# Mutating a minibinder against A7TQS6

The target is the protein with UniProt accession A7TQS6.

Target sequence: MNEDGSVCNKILIAFQDNDQIANLKESVLGEVFRLDKANTNHDENIIKGLTWSTKYYEVRYDLYVDTFDDFEEWCKDLISSEYDDLREVLSGIIVIDSYTMEKDKIDQNKLLGQLGSVLQDKFFVFMNTNKDISQDVIDELNDDNSMQLTSDSGNSVEIINYHNVSNLKLNQYNEKIGFERVREIIDTCEWSGGHRVQTVEAKADSTDVDLESVFNRLKEARLKYLEIEDEDEREQFALEISNEFAEFLQ

Starting binder: MSPELAEKLEELLEELQRLWREAFSTDDPEKFRELLERMLELAQEAMELAENTEDPELLREFREAMERLIKFIQFAIDAVDNGDLRKARRMLIWIDNNMATYEALF

The predicted pose of the binder on its target:
């Protein structure tokens, strides 16, 4: 189980309490965390022992699900010095709420900037449920935020539209949007050290290649080569395998 | 740390975790507050036990962890008393993190 003495990674996700909260929880937890069925024997406010997997690594984490009435009040608590210790152990935070374009926008942006400042190495995603805010406006807001308060951090505060009204996959800067962008942020966040998952270094250095894995792959390739009847396909397969092993071996 | 002290502190942690799980699953504000009060008593008992050690490095590390745990339990109780049950329930998340820090000292 969890006997190695390391503290498990934690993600905090918080939903503004409104009449759509059940639908928002189901959608966000399903699309971002792949959680089809909620808890089976406990409250849905904490889900322990999850695994985040990419082709490069696996990590263990807990998911904390919070709710709030007012983002400003919630955010001021989280920013306060009394919560320094908790912010230290979080990998990041996701908030689901409606972004306002009213004249109080300056105050909301100020709070987002303040939170980004205290979360420098932790990601913060504001998932906006306001359908009236276009992706171009979101892009400008994110550019402003990254320039002002979090330029030293790889995980700045980022606003992401929950709704994909235009049905596009990329924004004007050729960046992912929506749930795919949220997953990309989590894929690349700085998970806390001390967990026992392997991290694959850049592939430019292959000196640490697992020889047993290479031999097993070679055995599989030989068996597939012998099964291919078409000479052109066989030749193409052999070329692909040669290139694959040249990459591993030098 | 002596084996007897470590065993007693581990027993207190196990009871804290049990109470936390019960608090996490209850919807009754009066029961929730009662569980928090019991948790506070256990955390204070753990602090008192640790103060009997003569190892100054162990005492400092444990004291820091326990002060944070006690602080968040007190925040939760204060939130209940102010009628802000959502803030009180949020403190369970912070308390869980501090119990994990406590556990790591073993």

All structures and changes in binding described here are computed predictions, unconfirmed by measurement.

## Variant 1: W to V at position 20, I to K at position 93

Do these mutations, in binder helices 1 and 4 respectively, help or hurt?

Result: They hurt predicted binding. In the starting binder, W20 rests against target I46, and I93 against target Y64. The variant cannot be placed reliably on the target, so lost hydrophobic packing is only a possible cause.

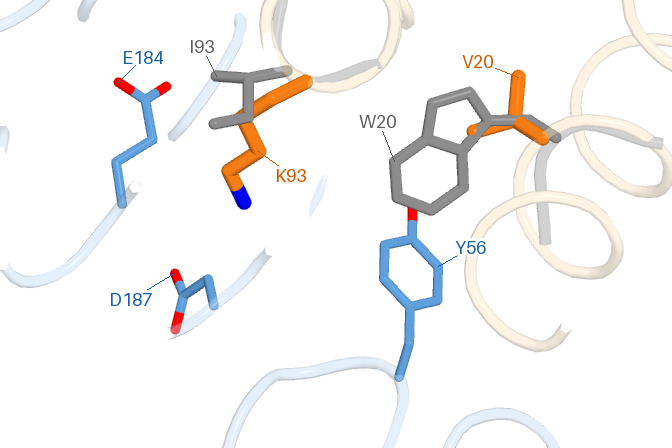
W to V at position 20 and I to K at 93, with the old binder overlaid on the new pose: old side chains gray, new orange, and target Y56, E184 and D187 blue. Here and below, any dashes link polar atoms that lie close in one sampled model; the text goes by what most predictions agree on, which may be fewer bonds.

## Variant 2: W to L at position 94, D to W at position 96

Briefly, what does this helix 4 pair do to binding?

Result: It is predicted to impair it. Binder W94 originally meets target Y83 and L86, while D96 forms a salt bridge with target K48 and a hydrogen bond with Y64. The new arrangement is uncertain, but uncharged tryptophan cannot keep that bridge.

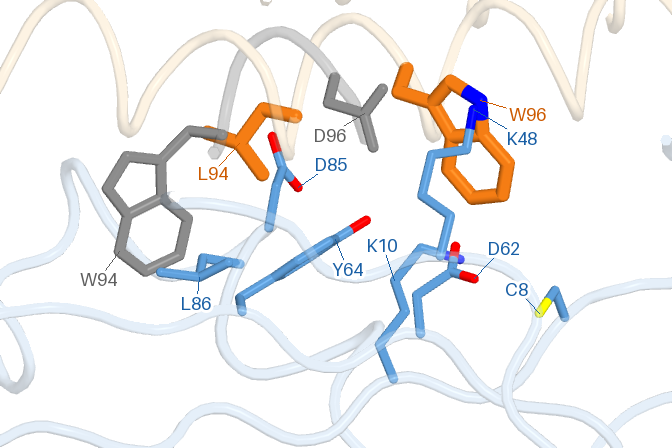
W to L at position 94 and D to W at 96, with target K48, Y64 and L86.

## Variant 3: I to Q at position 93, W to L at position 94

Do these helix 4 mutations improve complementarity with the target?

Result: No, predicted binding is about unchanged. Binder Q93 keeps isoleucine's contact with target Y64, adds I46, and hydrogen-bonds to the N45 and V65 backbone. Binder L94 retains target L86 but trades Y83 for D85. Gains and losses may cancel, and the start remains the running best.

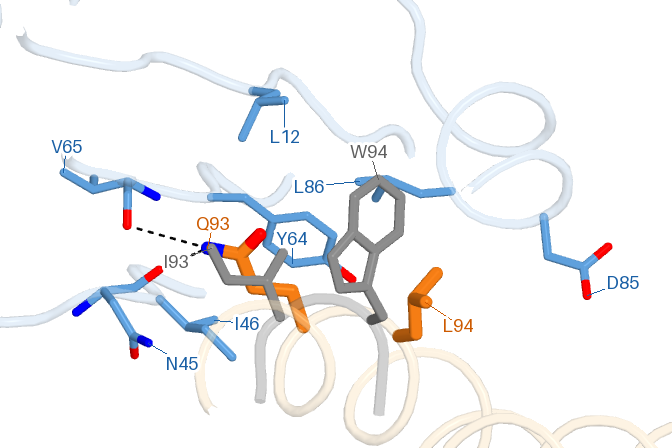
I to Q at position 93 and W to L at 94, with target N45, Y64, V65 and L86.

## Variant 4: I to M at position 93, T to I at position 101

Is this helix 4 pair harmful or helpful?

Result: Helpful, the prediction suggests, and it becomes the running best. Where binder I93 met target Y64, flexible M93 also reaches N45, I46 and D66 in a shifted pose. Binder position 101 has no stable contact before or after. Broader packing may explain the gain, though neither mutation is tested alone.

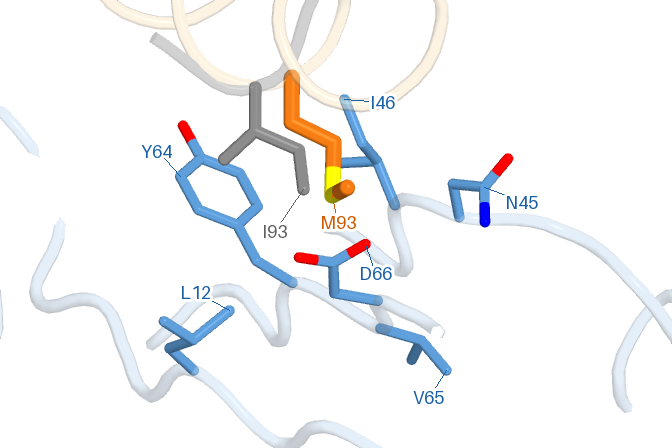
I to M at position 93, with target N45, I46, Y64 and D66.

## Variant 5: M to I at position 91, N to Q at position 97

Do these helix 4 mutations leave affinity intact?

Result: No, predicted affinity drops. Binder M91 lies against target Y83, which the shorter, branched isoleucine only grazes. Binder Q97 keeps asparagine's contacts with target K10 and V89 and adds hydrogen bonds to K10 and Y64. With the pose shifting and other contacts forming, the drop has no clear explanation.

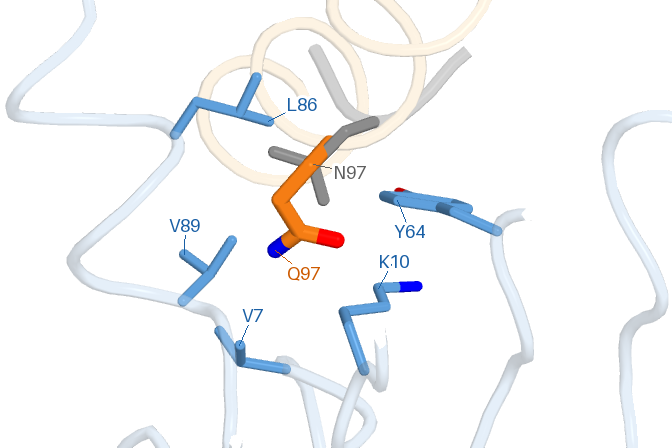
N to Q at position 97, with target K10, Y64 and V89.

## Variant 6: M to S at position 93, I to T at position 101

Does this variant bind more tightly or more loosely than the running best?

Result: Far more loosely, as modelled. No dependable pose emerges, but serine is probably too small to span target N45, I46, Y64 and D66 as binder M93 does. Restoring threonine farther along helix 4 may also contribute.

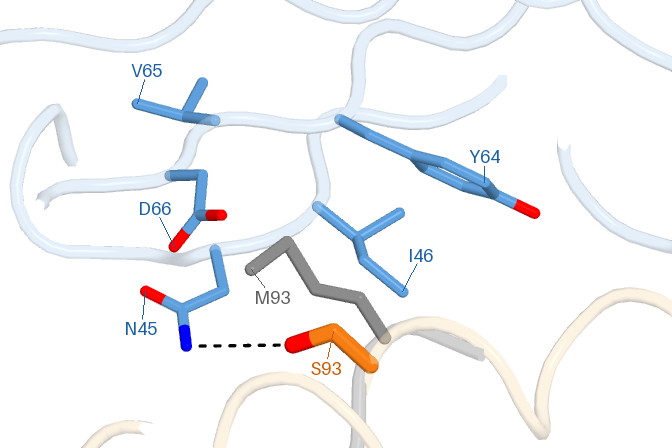
M to S at position 93, with target N45, I46, Y64 and D66.

## Variant 7: R to Y at position 90, N to V at position 97

Do these helix 4 mutations help or hurt?

Result: They are predicted to hurt. Binder R90 forms a salt bridge with target D66, touches W74 and hydrogen-bonds to the T67 backbone, while binder N97 meets target K10 and V89. The new contacts are unresolved, but removing the positive charge opposite D66 is a plausible cost.

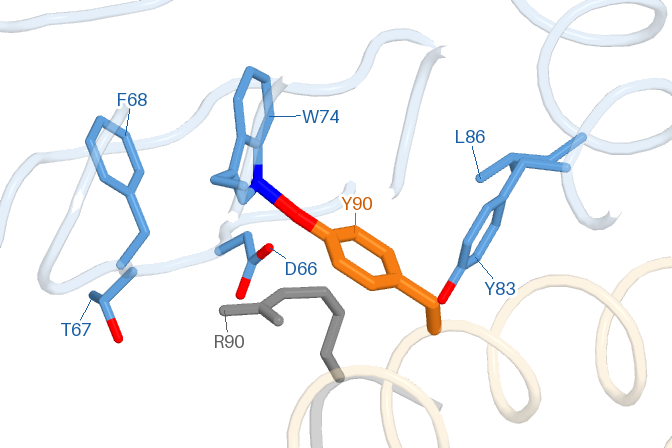
R to Y at position 90, with target D66, T67 and W74.

## Variant 8: D to F at position 96, I to F at position 101

Briefly, how do two phenylalanines in helix 4 affect binding?

Result: They greatly impair computed binding. Binder D96 touches target I46 and pairs with K48, whereas binder I101 has no steady partner. The variant's placement is unreliable. As in variant 2, an aromatic ring replaces the acid, suggesting that its charge matters.

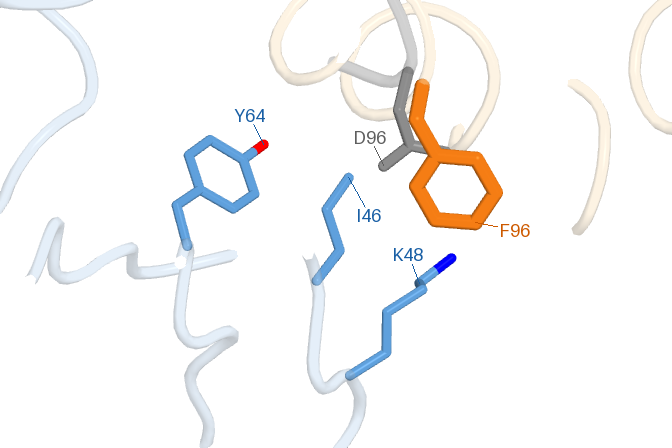
D to F at position 96, with target I46, K48 and Y64.

## Variant 9: D to E at position 96, N to L at position 97

Does changing these helix 4 neighbors improve complementarity?

Result: Yes, predicted binding improves, and both mutations join the running best. The pose shifts, and binder E96 keeps aspartate's contacts with target I46 and K48 while adding a hydrogen bond to Y64. Binder L97 retains target K10 and exchanges V89 for Y64. A longer acid and a nonpolar neighbor may fit better around that tyrosine.

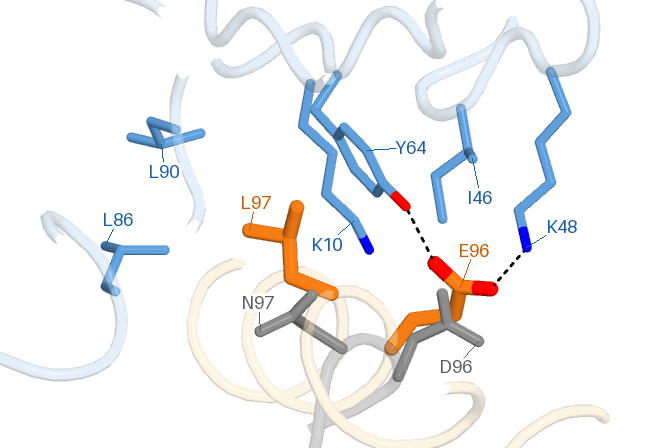
D to E at position 96 and N to L at 97, with target K10, K48 and Y64, the old binder overlaid on the new pose.

## Variant 10: A to D at position 6, F to W at position 72

Are these mutations, in helices 1 and 3, harmful or helpful?

Result: Neither, by prediction, so they are not kept. Binder position 6 makes no lasting contact either way. Binder F72 touches target Y83, while the larger W72 meets D85 in a shifted pose, apparently an even trade.

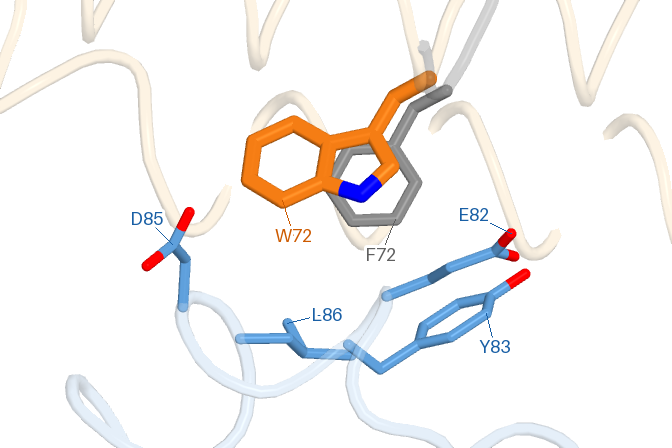
F to W at position 72, with target Y83 and D85.

## Variant 11: N to F at position 98, A to D at position 100

Does this helix 4 pair leave affinity unchanged?

Result: No, predicted affinity rises greatly, giving a new running best. Binder N98 only brushes target D85 and V89, whereas F98 packs against both and L86. Binder A100 has no steady partner, but D100 forms salt bridges with target K10 and K48, despite the like charge of nearby D62. The pose shifts, bringing binder I101 onto target V89. Hydrophobic packing and charge pairing may both contribute.

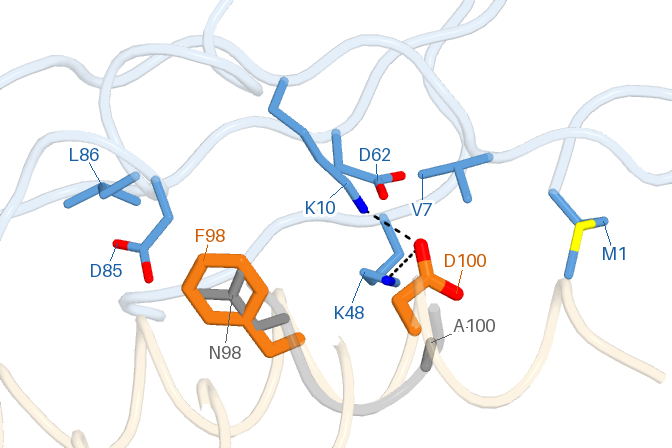
N to F at position 98 and A to D at 100, with target K10, K48, D85 and L86.

## Variant 12: K to N at position 71, K to Y at position 87

With these mutations in helices 3 and 4, is binding tighter or looser?

Result: Neither; it is expected to be about the same, so the lysines stay. Binder K71 pairs with target D85 and bonds to the E82 backbone, while N71 merely skims E82. Binder Y87 turns a salt bridge with target D77 into a hydrogen bond. A new bridge from binder R68 to target E82 may compensate.

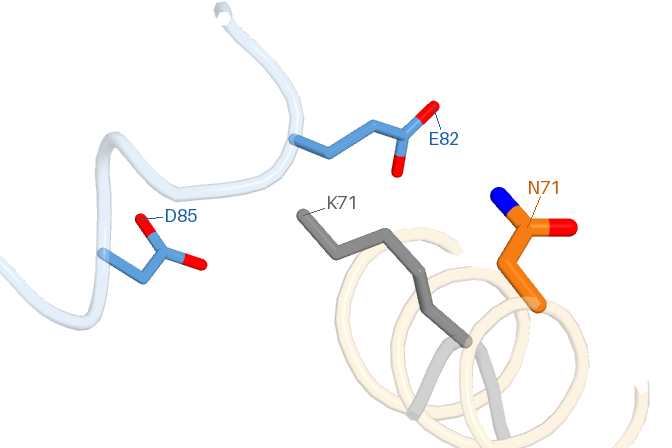
K to N at position 71, with target E82 and D85.

## Variant 13: D to W at position 100, E to V at position 103

Does replacing these helix 4 acids help or hurt?

Result: It hurts predicted binding badly. Binder W100 loses the salt bridges to target K10 and K48, and V103 scarcely reaches target M1, where E103 rested. Binder F98 and I101 also lose target V89. The missing charge pairs are a likely cause, though their effect is not isolated.

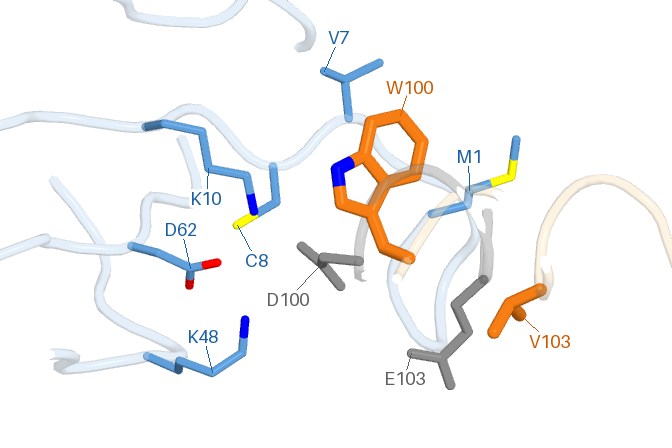
D to W at position 100 and E to V at 103, with target M1, K10 and K48.

## Variant 14: F to T at position 24, M to N at position 93

Briefly, what do these mutations in helices 1 and 4 do to binding?

Result: They have little predicted effect and are not kept. Binder position 24 loses a faint contact with target N45, and N93 retains only target I46 from methionine's broad patch. New salt bridges from binder R68 to target D85 and E88 may offset this, or the rest of helix 4 may now make M93 less important.

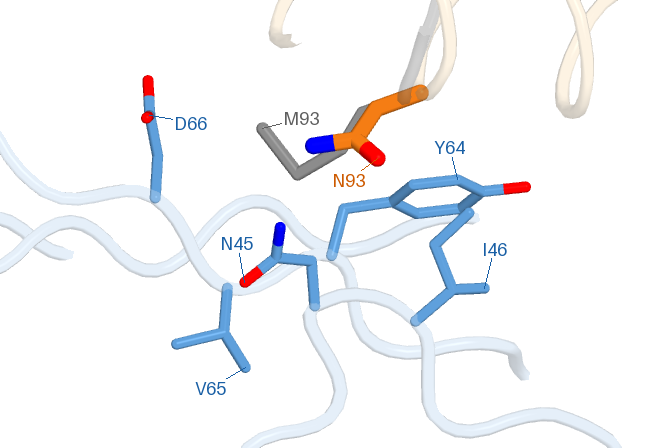
M to N at position 93, with target N45, I46 and Y64.

## What this target wants from a binder

Variant 11 is the overall best, predicted to bind far better than the start. It carries forward M93, E96, L97, F98, D100 and I101.

Final binder: MSPELAEKLEELLEELQRLWREAFSTDDPEKFRELLERMLELAQEAMELAENTEDPELLREFREAMERLIKFIQFAIDAVDNGDLRKARRMLMWIELFMDIYEALF

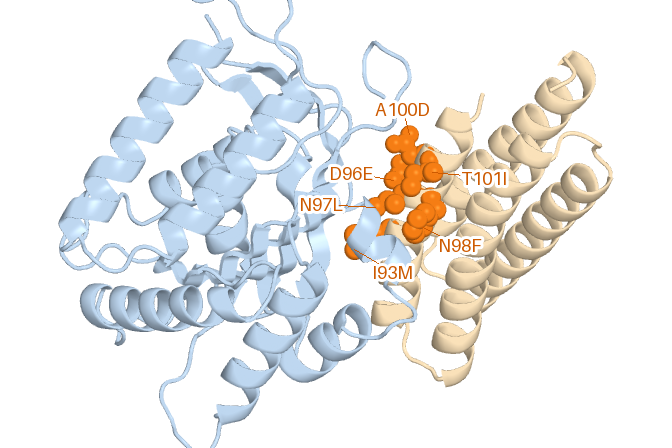
The final complex, with the target pale blue, the binder pale orange and side chains that differ from the start as orange spheres.

The predictions favor an interface carried by binder helix 4, with acids at 96 and 100 facing the target's K10 and K48 patch, and arginine at 90 facing target D66. They also favor hydrophobic side chains at 97, 98 and 101, covering target Y64, L86 and V89. Methionine packs broadly at binder position 93, although glutamine and asparagine are tolerated in some settings, as are leucine at 94 and the mutations tried in helix 3.

The predictions most clearly disfavor variants that replace the acids at 96 or 100 with aromatic rings. Variants with lysine or serine at 93, or tyrosine at 90, also fare worse. Because every mutation comes paired with another, these preferences for single positions remain inferences.